The starting design was a 63-residue minibinder against the phosphohistidine phosphatase SixA from Actinomycetota. It laid its second strand beside a strand of the target and rested its second helix on a neighbouring target helix. Nothing here was measured: the structures and all effects on binding were computed.

Target: MVKNLILIRHGKAEPGSLDQLDEERRLTHQGLDALRAPTGFARGVSLMDDSEREHAQVWVSPAVRTHQTAQALLHVIGERPLVDKGCLWEQDSVAFLDELEQSDAQTVIAVGHIPFMNDMVELLSGACIGFKPGAMAKLSLSDPLQPGCADLSWFVQGPKA

Starting design: MKYKSLIVDDTIIFVNEEKFDKAVEFIKKNFGKKVGEDGTVDLDDEDLEKLLKYIKEHILKPR

Predicted starting complex, target first:
């Protein structure tokens, strides 16, 4: 069972356009640069255990902006496979919890969207927080996976403006 | 469970209420600064890095 869950909201994205599918929306240049700066992901990653960082599986919503966000994270934690999870795109809490329960990983980093990220933190820990682009939250999970099963270990808002 | 926000240079760090006082004490002792009633304190990047290391090692995973 996953013991360490790190939730990430994708970085600052372009506004939508009439000739672009929503899943094709990209991070802004400034949004991507902000994630890679010393004031970006490096801050939240500095709170991760060495084991969490080395062994984390990275789950990603199958959208361009979440993949770009995950690639920026890999610059800090090291290269590894990104695993597409449709439940992150669909923001399906039941399916997401089922995936966590079935996983053999000890640490999962999930890159996705709001309101799902806000809702998942509240569901699992009771904490009411709002993810800004690039924000990171770590939940320490207890067995069994159910509402209230987690402690919010730390939360770092994304890179400053 | 209760959480308090430590706000450093627009970075918001949530910590367990019971451990918030440890972070405040560390900031006062090592940087000579007071944390405001709203959780705010002004640290440069170097001091923030030291604070994050302290939080990781002594607040998130006590020995």

Residues labelled "target" belong to SixA, and all others to the binder. Each design was made from the running best and compared with it.

## Design 1: Y3R

Y3, in a loop, packed against target A127 and L152 and hydrogen-bonded to target D151 and the target L152 backbone. Applied to this binder, Y3R was predicted to be beneficial for binding. Arginine kept the backbone bond and formed a salt bridge with target D151, so charge pairing probably helped. Elsewhere, D10 gained polar contacts while K56 lost some. The edit was carried forward.

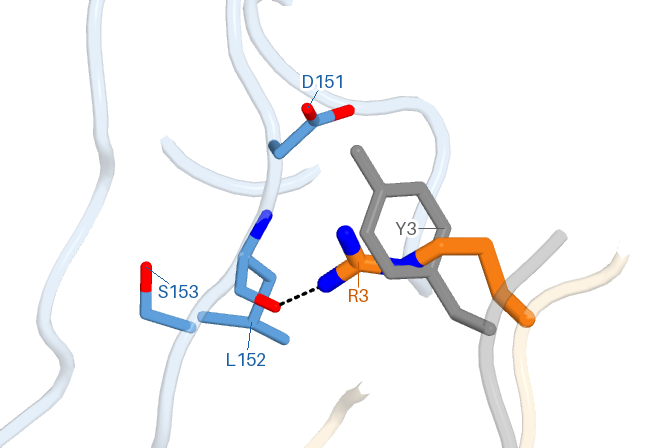
Y3R near target D151, L152 and S153, with the old binder overlaid on the new pose (old side chain gray, new orange, target residues blue). The close-ups each come from a single predicted structure, whose polar contacts are dashed; the discussion ignores those that don't recur across predictions.

## Design 2: D9N/T11V/R63Q

Loop residue D9 formed a salt bridge with target R43, strand residue T11 lay against target V156, and R63 had no lasting contact. Per the model, these edits probably boosted affinity. N9 gave up the bridge, Q63 stayed free, and I12 gained packing against target F155. Valine may have suited the nonpolar target V156 better than threonine, though no edit was isolated. All three were kept.

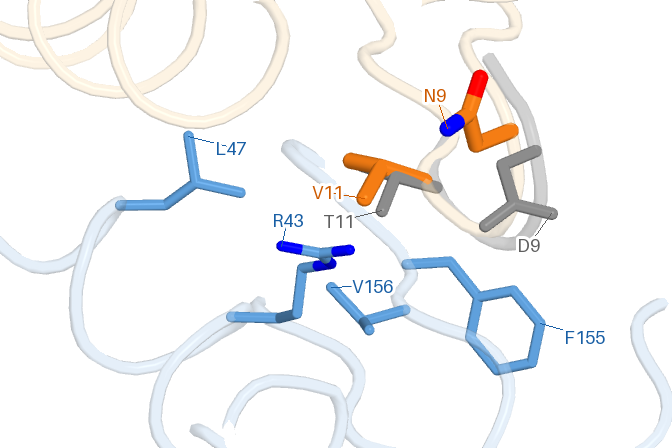
T11V and D9N with target R43, L47, F155 and V156.

## Design 3: K56R

K56, on the helix, touched target L47, M48 and D49 and paired with target D50. There was reason to expect that K56R left binding about the same. Arginine exchanged the salt bridge for a hydrogen bond to the target S46 backbone, apparently an even trade. K56 stayed.

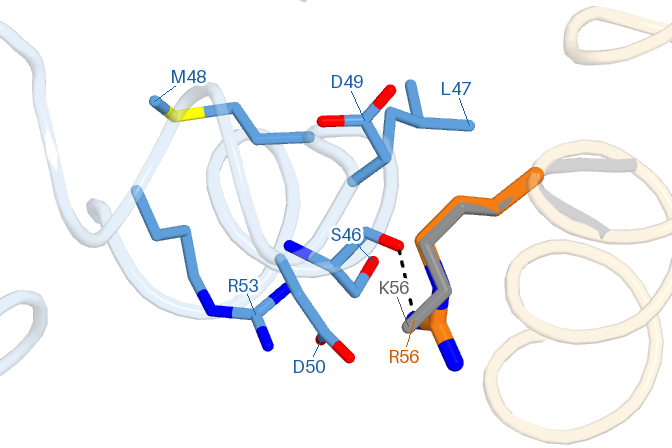
K56R with target S46 through D50 and R53.

## Design 4: I12T/L52A/I55L

I12 met target F155 through both side chain and backbone. On the helix, L52 touched target R43 and L47, and I55 touched target L47. Relative to the running best, these edits weakened the predicted interaction. T12 kept only the backbone bond, A52 scarcely reached the target, and L55 held its contact. Lost packing, perhaps mainly from the small alanine, was the likely cost. None was kept.

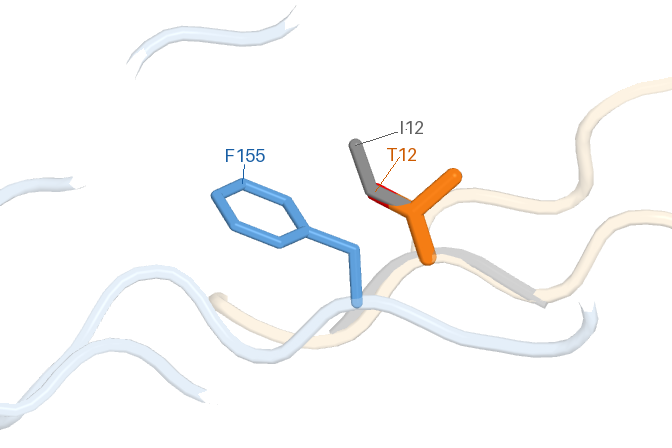
I12T beside target F155.

## Design 5: D10W/I12Y

Loop residue D10 had a salt bridge with target R43 and a backbone bond to target Q157, while I12 lay against target F155. This pair was predicted to be detrimental to binding. Both backbone bonds survived and both rings found packing, which apparently did not repay the lost salt bridge. The pair was dropped.

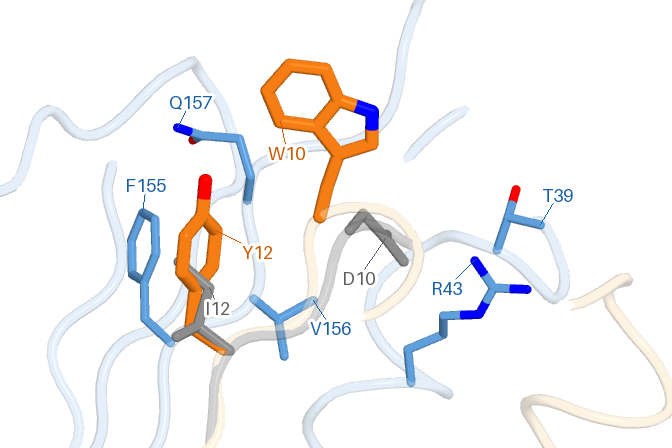
D10W and I12Y with target T39, R43 and F155 through Q157.

## Design 6: D10F/K61E

D10 paired with target R43, and K61, near the binder's end, only grazed target D49. Per the model, D10F/K61E probably lowered affinity. F10 kept just the backbone bond to target Q157, and E61 lay against the like-charged target D49. Either change could have hurt, and neither was kept.

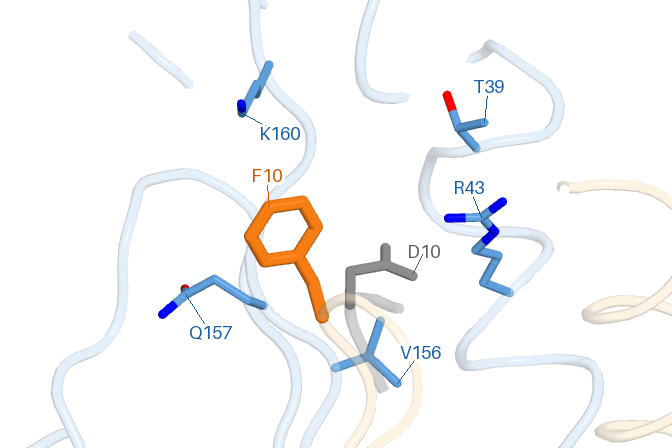
D10F with target T39, R43, V156, Q157 and K160.

## Design 7: D10F/K56R

D10 and K56 formed salt bridges with target R43 and D50, respectively. There was reason to expect that these edits made binding weaker. Both bridges disappeared, and R56 sat near the positive target R53. Because K56R alone had been about neutral, D10F was the likelier cause. The running best stood.

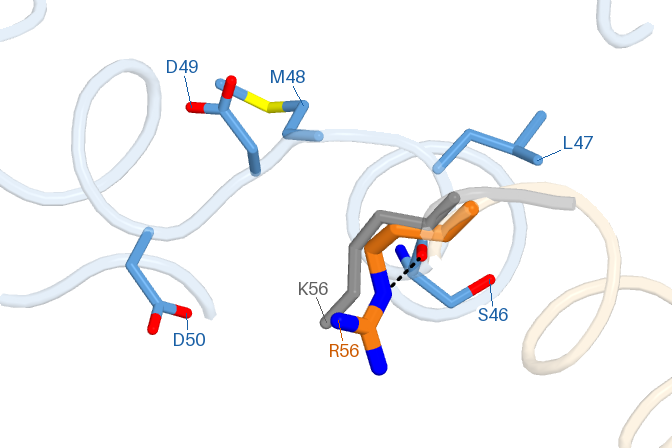
K56R with target S46 through D50.

## Design 8: I13H/F14V/L48Y

I13 touched target L47, and L48 touched target R43. F14 covered target L152 through W154 and made a backbone bond to target S153. Relative to the running best, the predicted interaction became far weaker. The model could not place the binder reliably, so no contacts explained the result. A polar histidine may have been a poor neighbour for the target's leucine, but that was untested alone. The edits were discarded.

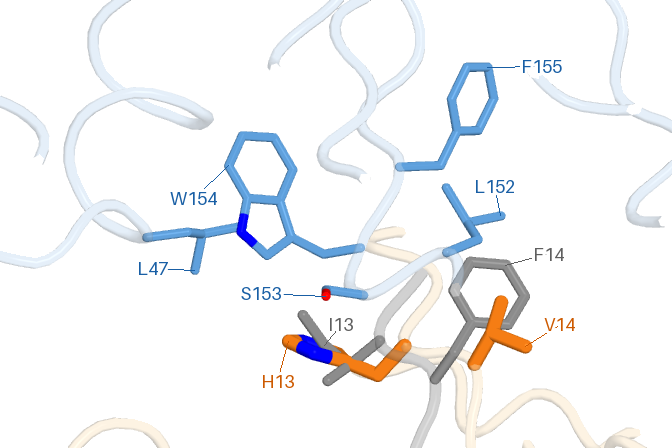
F14V and I13H with target L47 and L152 through F155.

## Design 9: R3L/I12L/L52Y

R3 touched target D151, I12 touched target F155, and L52 lay on target R43 and L47. The combination was predicted to be strongly detrimental to binding. No dependable pose emerged. Removing the charge at position 3 or crowding position 52 were possible causes. None was retained.

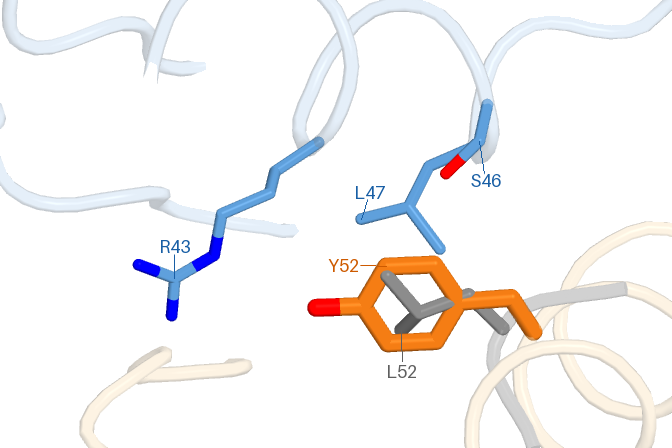
L52Y with target R43, S46 and L47.

## Design 10: F14V/D45E/E49F

F14 spanned target L152 through W154. On the helix, D45 paired with target R43, while E49 made no stable contact. Per the model, these edits probably raised affinity. F49 packed against target P38, A42, R43 and S46, and E45 preserved the salt bridge. V14 kept its backbone bond but packed only against target L152, and D10 lost its salt bridge. The ring's new packing plausibly outweighed those losses, though it was not tested alone. All three were carried forward.

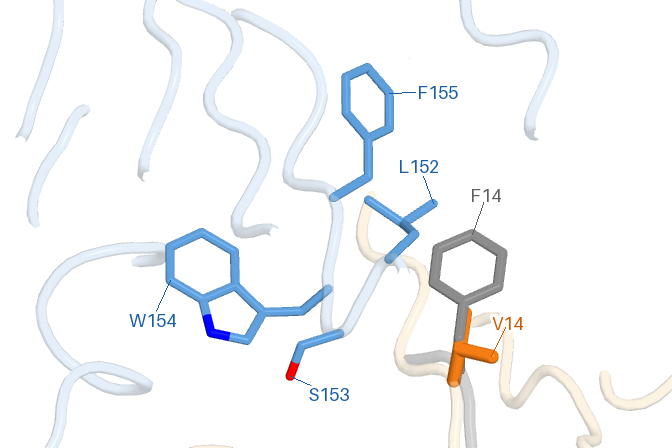
F14V with target L152 through F155.

## Design 11: D10N/E45L/L52Y

D10 contacted target Q157, E45 paired with target R43, and L52 touched target R43, S46 and L47. There was reason to expect that these edits made binding much weaker. The binder's placement was uncertain, as in the other design containing L52Y. Tyrosine may have been too bulky there, although two acids near target R43 were also removed. The edits were dropped.

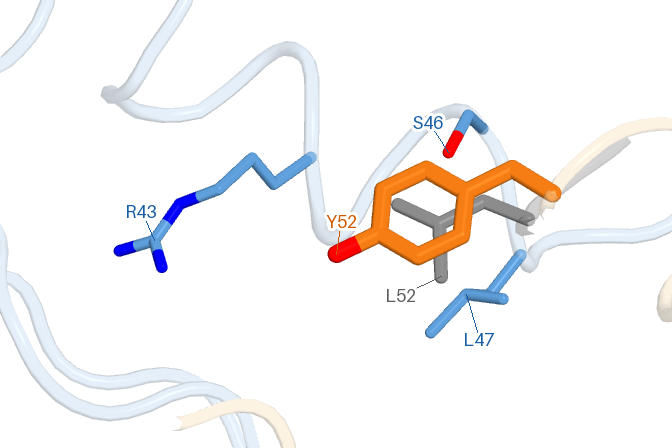
L52Y beside target R43, S46 and L47.

## Design 12: E45Q/F49W

E45 bridged to target R43, and F49 covered target P38, A42, R43 and S46. Relative to the running best, E45Q/F49W weakened the predicted interaction. Neutral Q45 merely brushed target T39, and W49 lost target P38. L48 and L52 also shed contacts, suggesting a poorer helix fit on top of the missing salt bridge. Neither edit was kept.

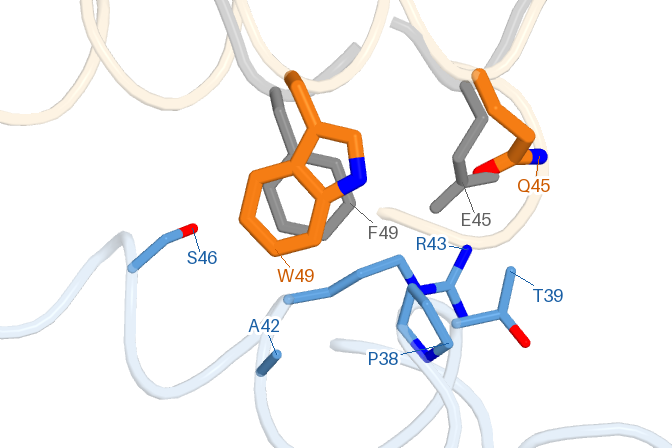
F49W and E45Q with target P38, T39, A42, R43 and S46.

## Design 13: R3Y/N9Y/E45L

R3 contacted target D151 and the target L152 backbone, N9 skimmed target R43, and E45 paired with that arginine. These edits were predicted to be highly detrimental to binding. Y3 hydrogen-bonded only to target D151, Y9 made little contact, and L45 lay against target T39. Removing two charges that complemented the target probably contributed. The running best was unchanged.

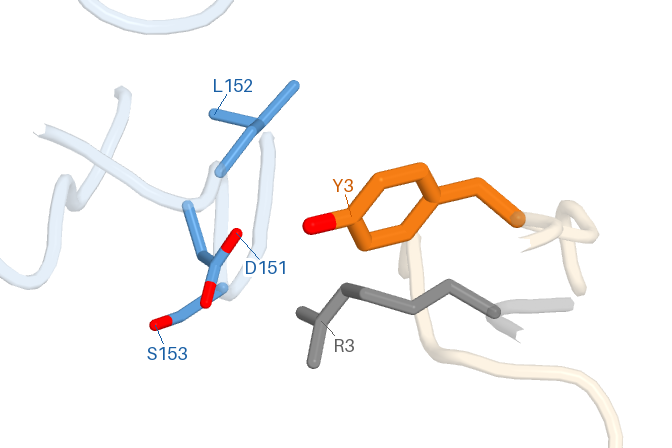
R3Y with target D151, L152 and S153.

## Design 14: K56R

K56 still touched target L47 through D49 and paired with target D50, close to target R53. Per the model, K56R probably left affinity essentially unchanged. Arginine again traded the salt bridge for a bond to the target S46 backbone and kept the packing, suggesting that either long, positive side chain served. Lysine was retained.

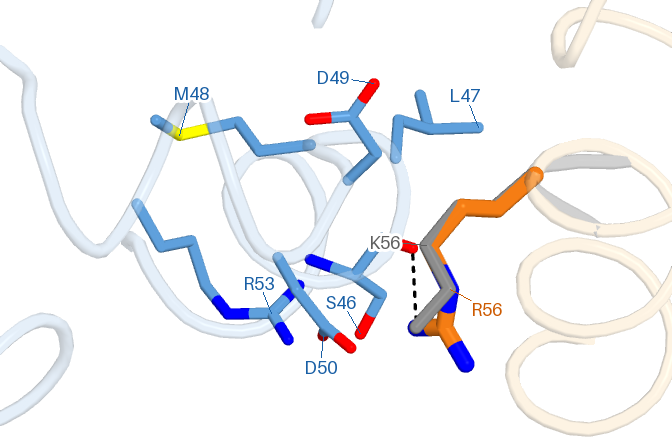
K56R beside target S46 through D50 and R53.

## Design 15: E45K/L48M/F49R

E45, L48 and F49 all met target R43, with F49 also covering target P38, A42 and S46. There was reason to expect that these edits made binding far weaker. K45 touched target T39 instead, M48 hardly reached target R43, and R49 had no persistent contact. Two new positive charges near an arginine, together with the lost ring, probably explained the drop. All were discarded.

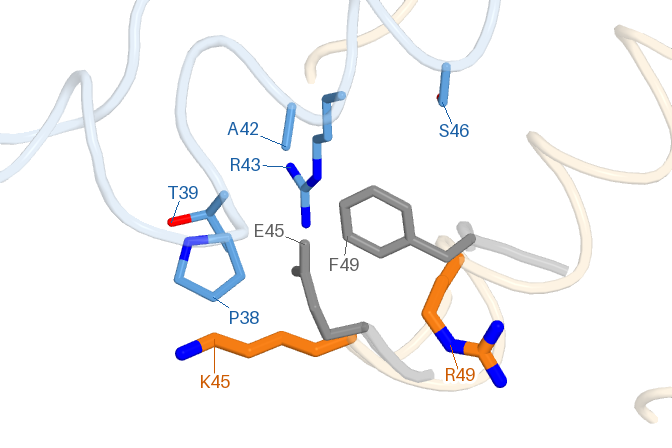
F49R and E45K with target P38, T39, A42, R43 and S46.

## Design 16: E45Y/F49R

E45 supplied the salt bridge to target R43, and F49 the packing around it. Relative to the running best, E45Y/F49R weakened the predicted interaction. Y45 packed against target P38 and T39, but R49 again found no regular partner. The new ring apparently could not replace both lost interactions, and the pair was dropped.

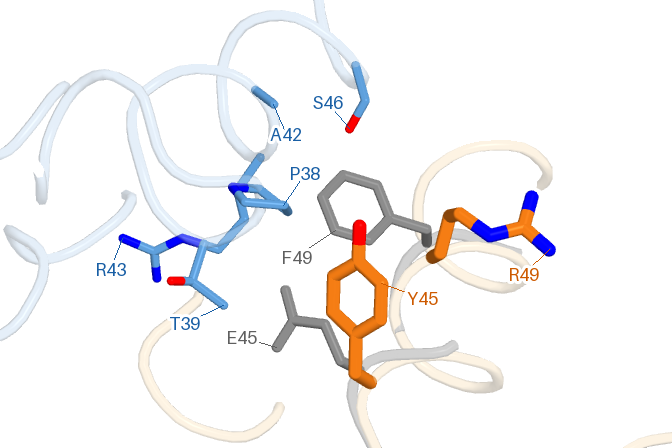
E45Y and F49R with target P38, T39, A42, R43 and S46.

## Design 17: I12T/V14Y

I12 packed against target F155 and V14 against target L152, and each made a backbone bond to the target strand. I12T/V14Y was predicted to be beneficial for binding. Both bonds remained. T12 lost its packing, but Y14 covered target L152 through W154, while I13 regained target L47 and E45 reached target P38. Restoring a ring at position 14 was the likely gain, though it was not isolated. Both edits were kept.

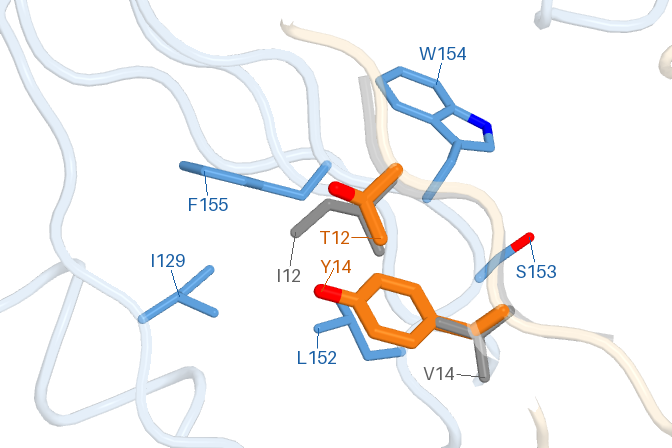
V14Y and I12T with target I129 and L152 through F155.

## What this target wants

Design 17 was the overall best, with a confidently modelled interface and far better predicted binding than the start. It differed from the start by Y3R/D9N/T11V/I12T/F14Y/D45E/E49F/R63Q.

Final design: MKRKSLIVNDVTIYVNEEKFDKAVEFIKKNFGKKVGEDGTVDLDEEDLFKLLKYIKEHILKPQ

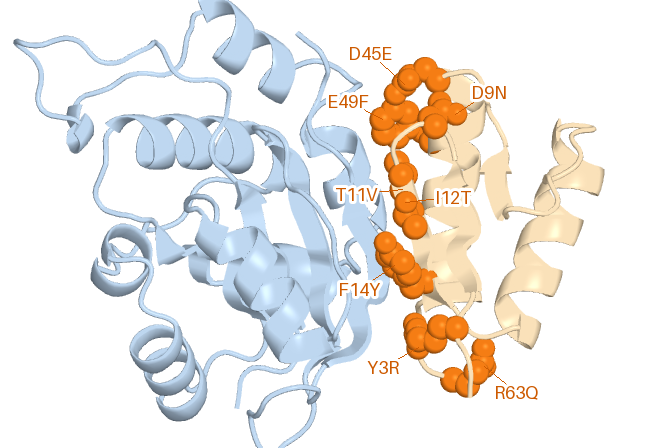
The final complex, with the target pale blue, the binder pale orange and side chains that differ from the start as orange spheres.

Along the target strand, the predictions favored arginine at binder position 3 opposite target D151, the only edit that helped on its own. They also favored backbone pairing from positions 10, 12 and 14 to target Q157, F155 and S153, with valine at 11 and an aromatic ring at 14. Threonine was tolerated at 12.

Against the target helix, they favored an acid at 45 for target R43 and phenylalanine at 49 beside it. Aliphatic side chains at 13, 48, 52 and 55 covered target R43 and L47, and either lysine or arginine served at 56.

The predictions disfavored designs that removed the charge at 3 or 45, put a ring at 10, placed positive residues at 45 or 49, or swapped L52 for alanine or tyrosine. Those edits always came with others, so their individual effects remained inferences.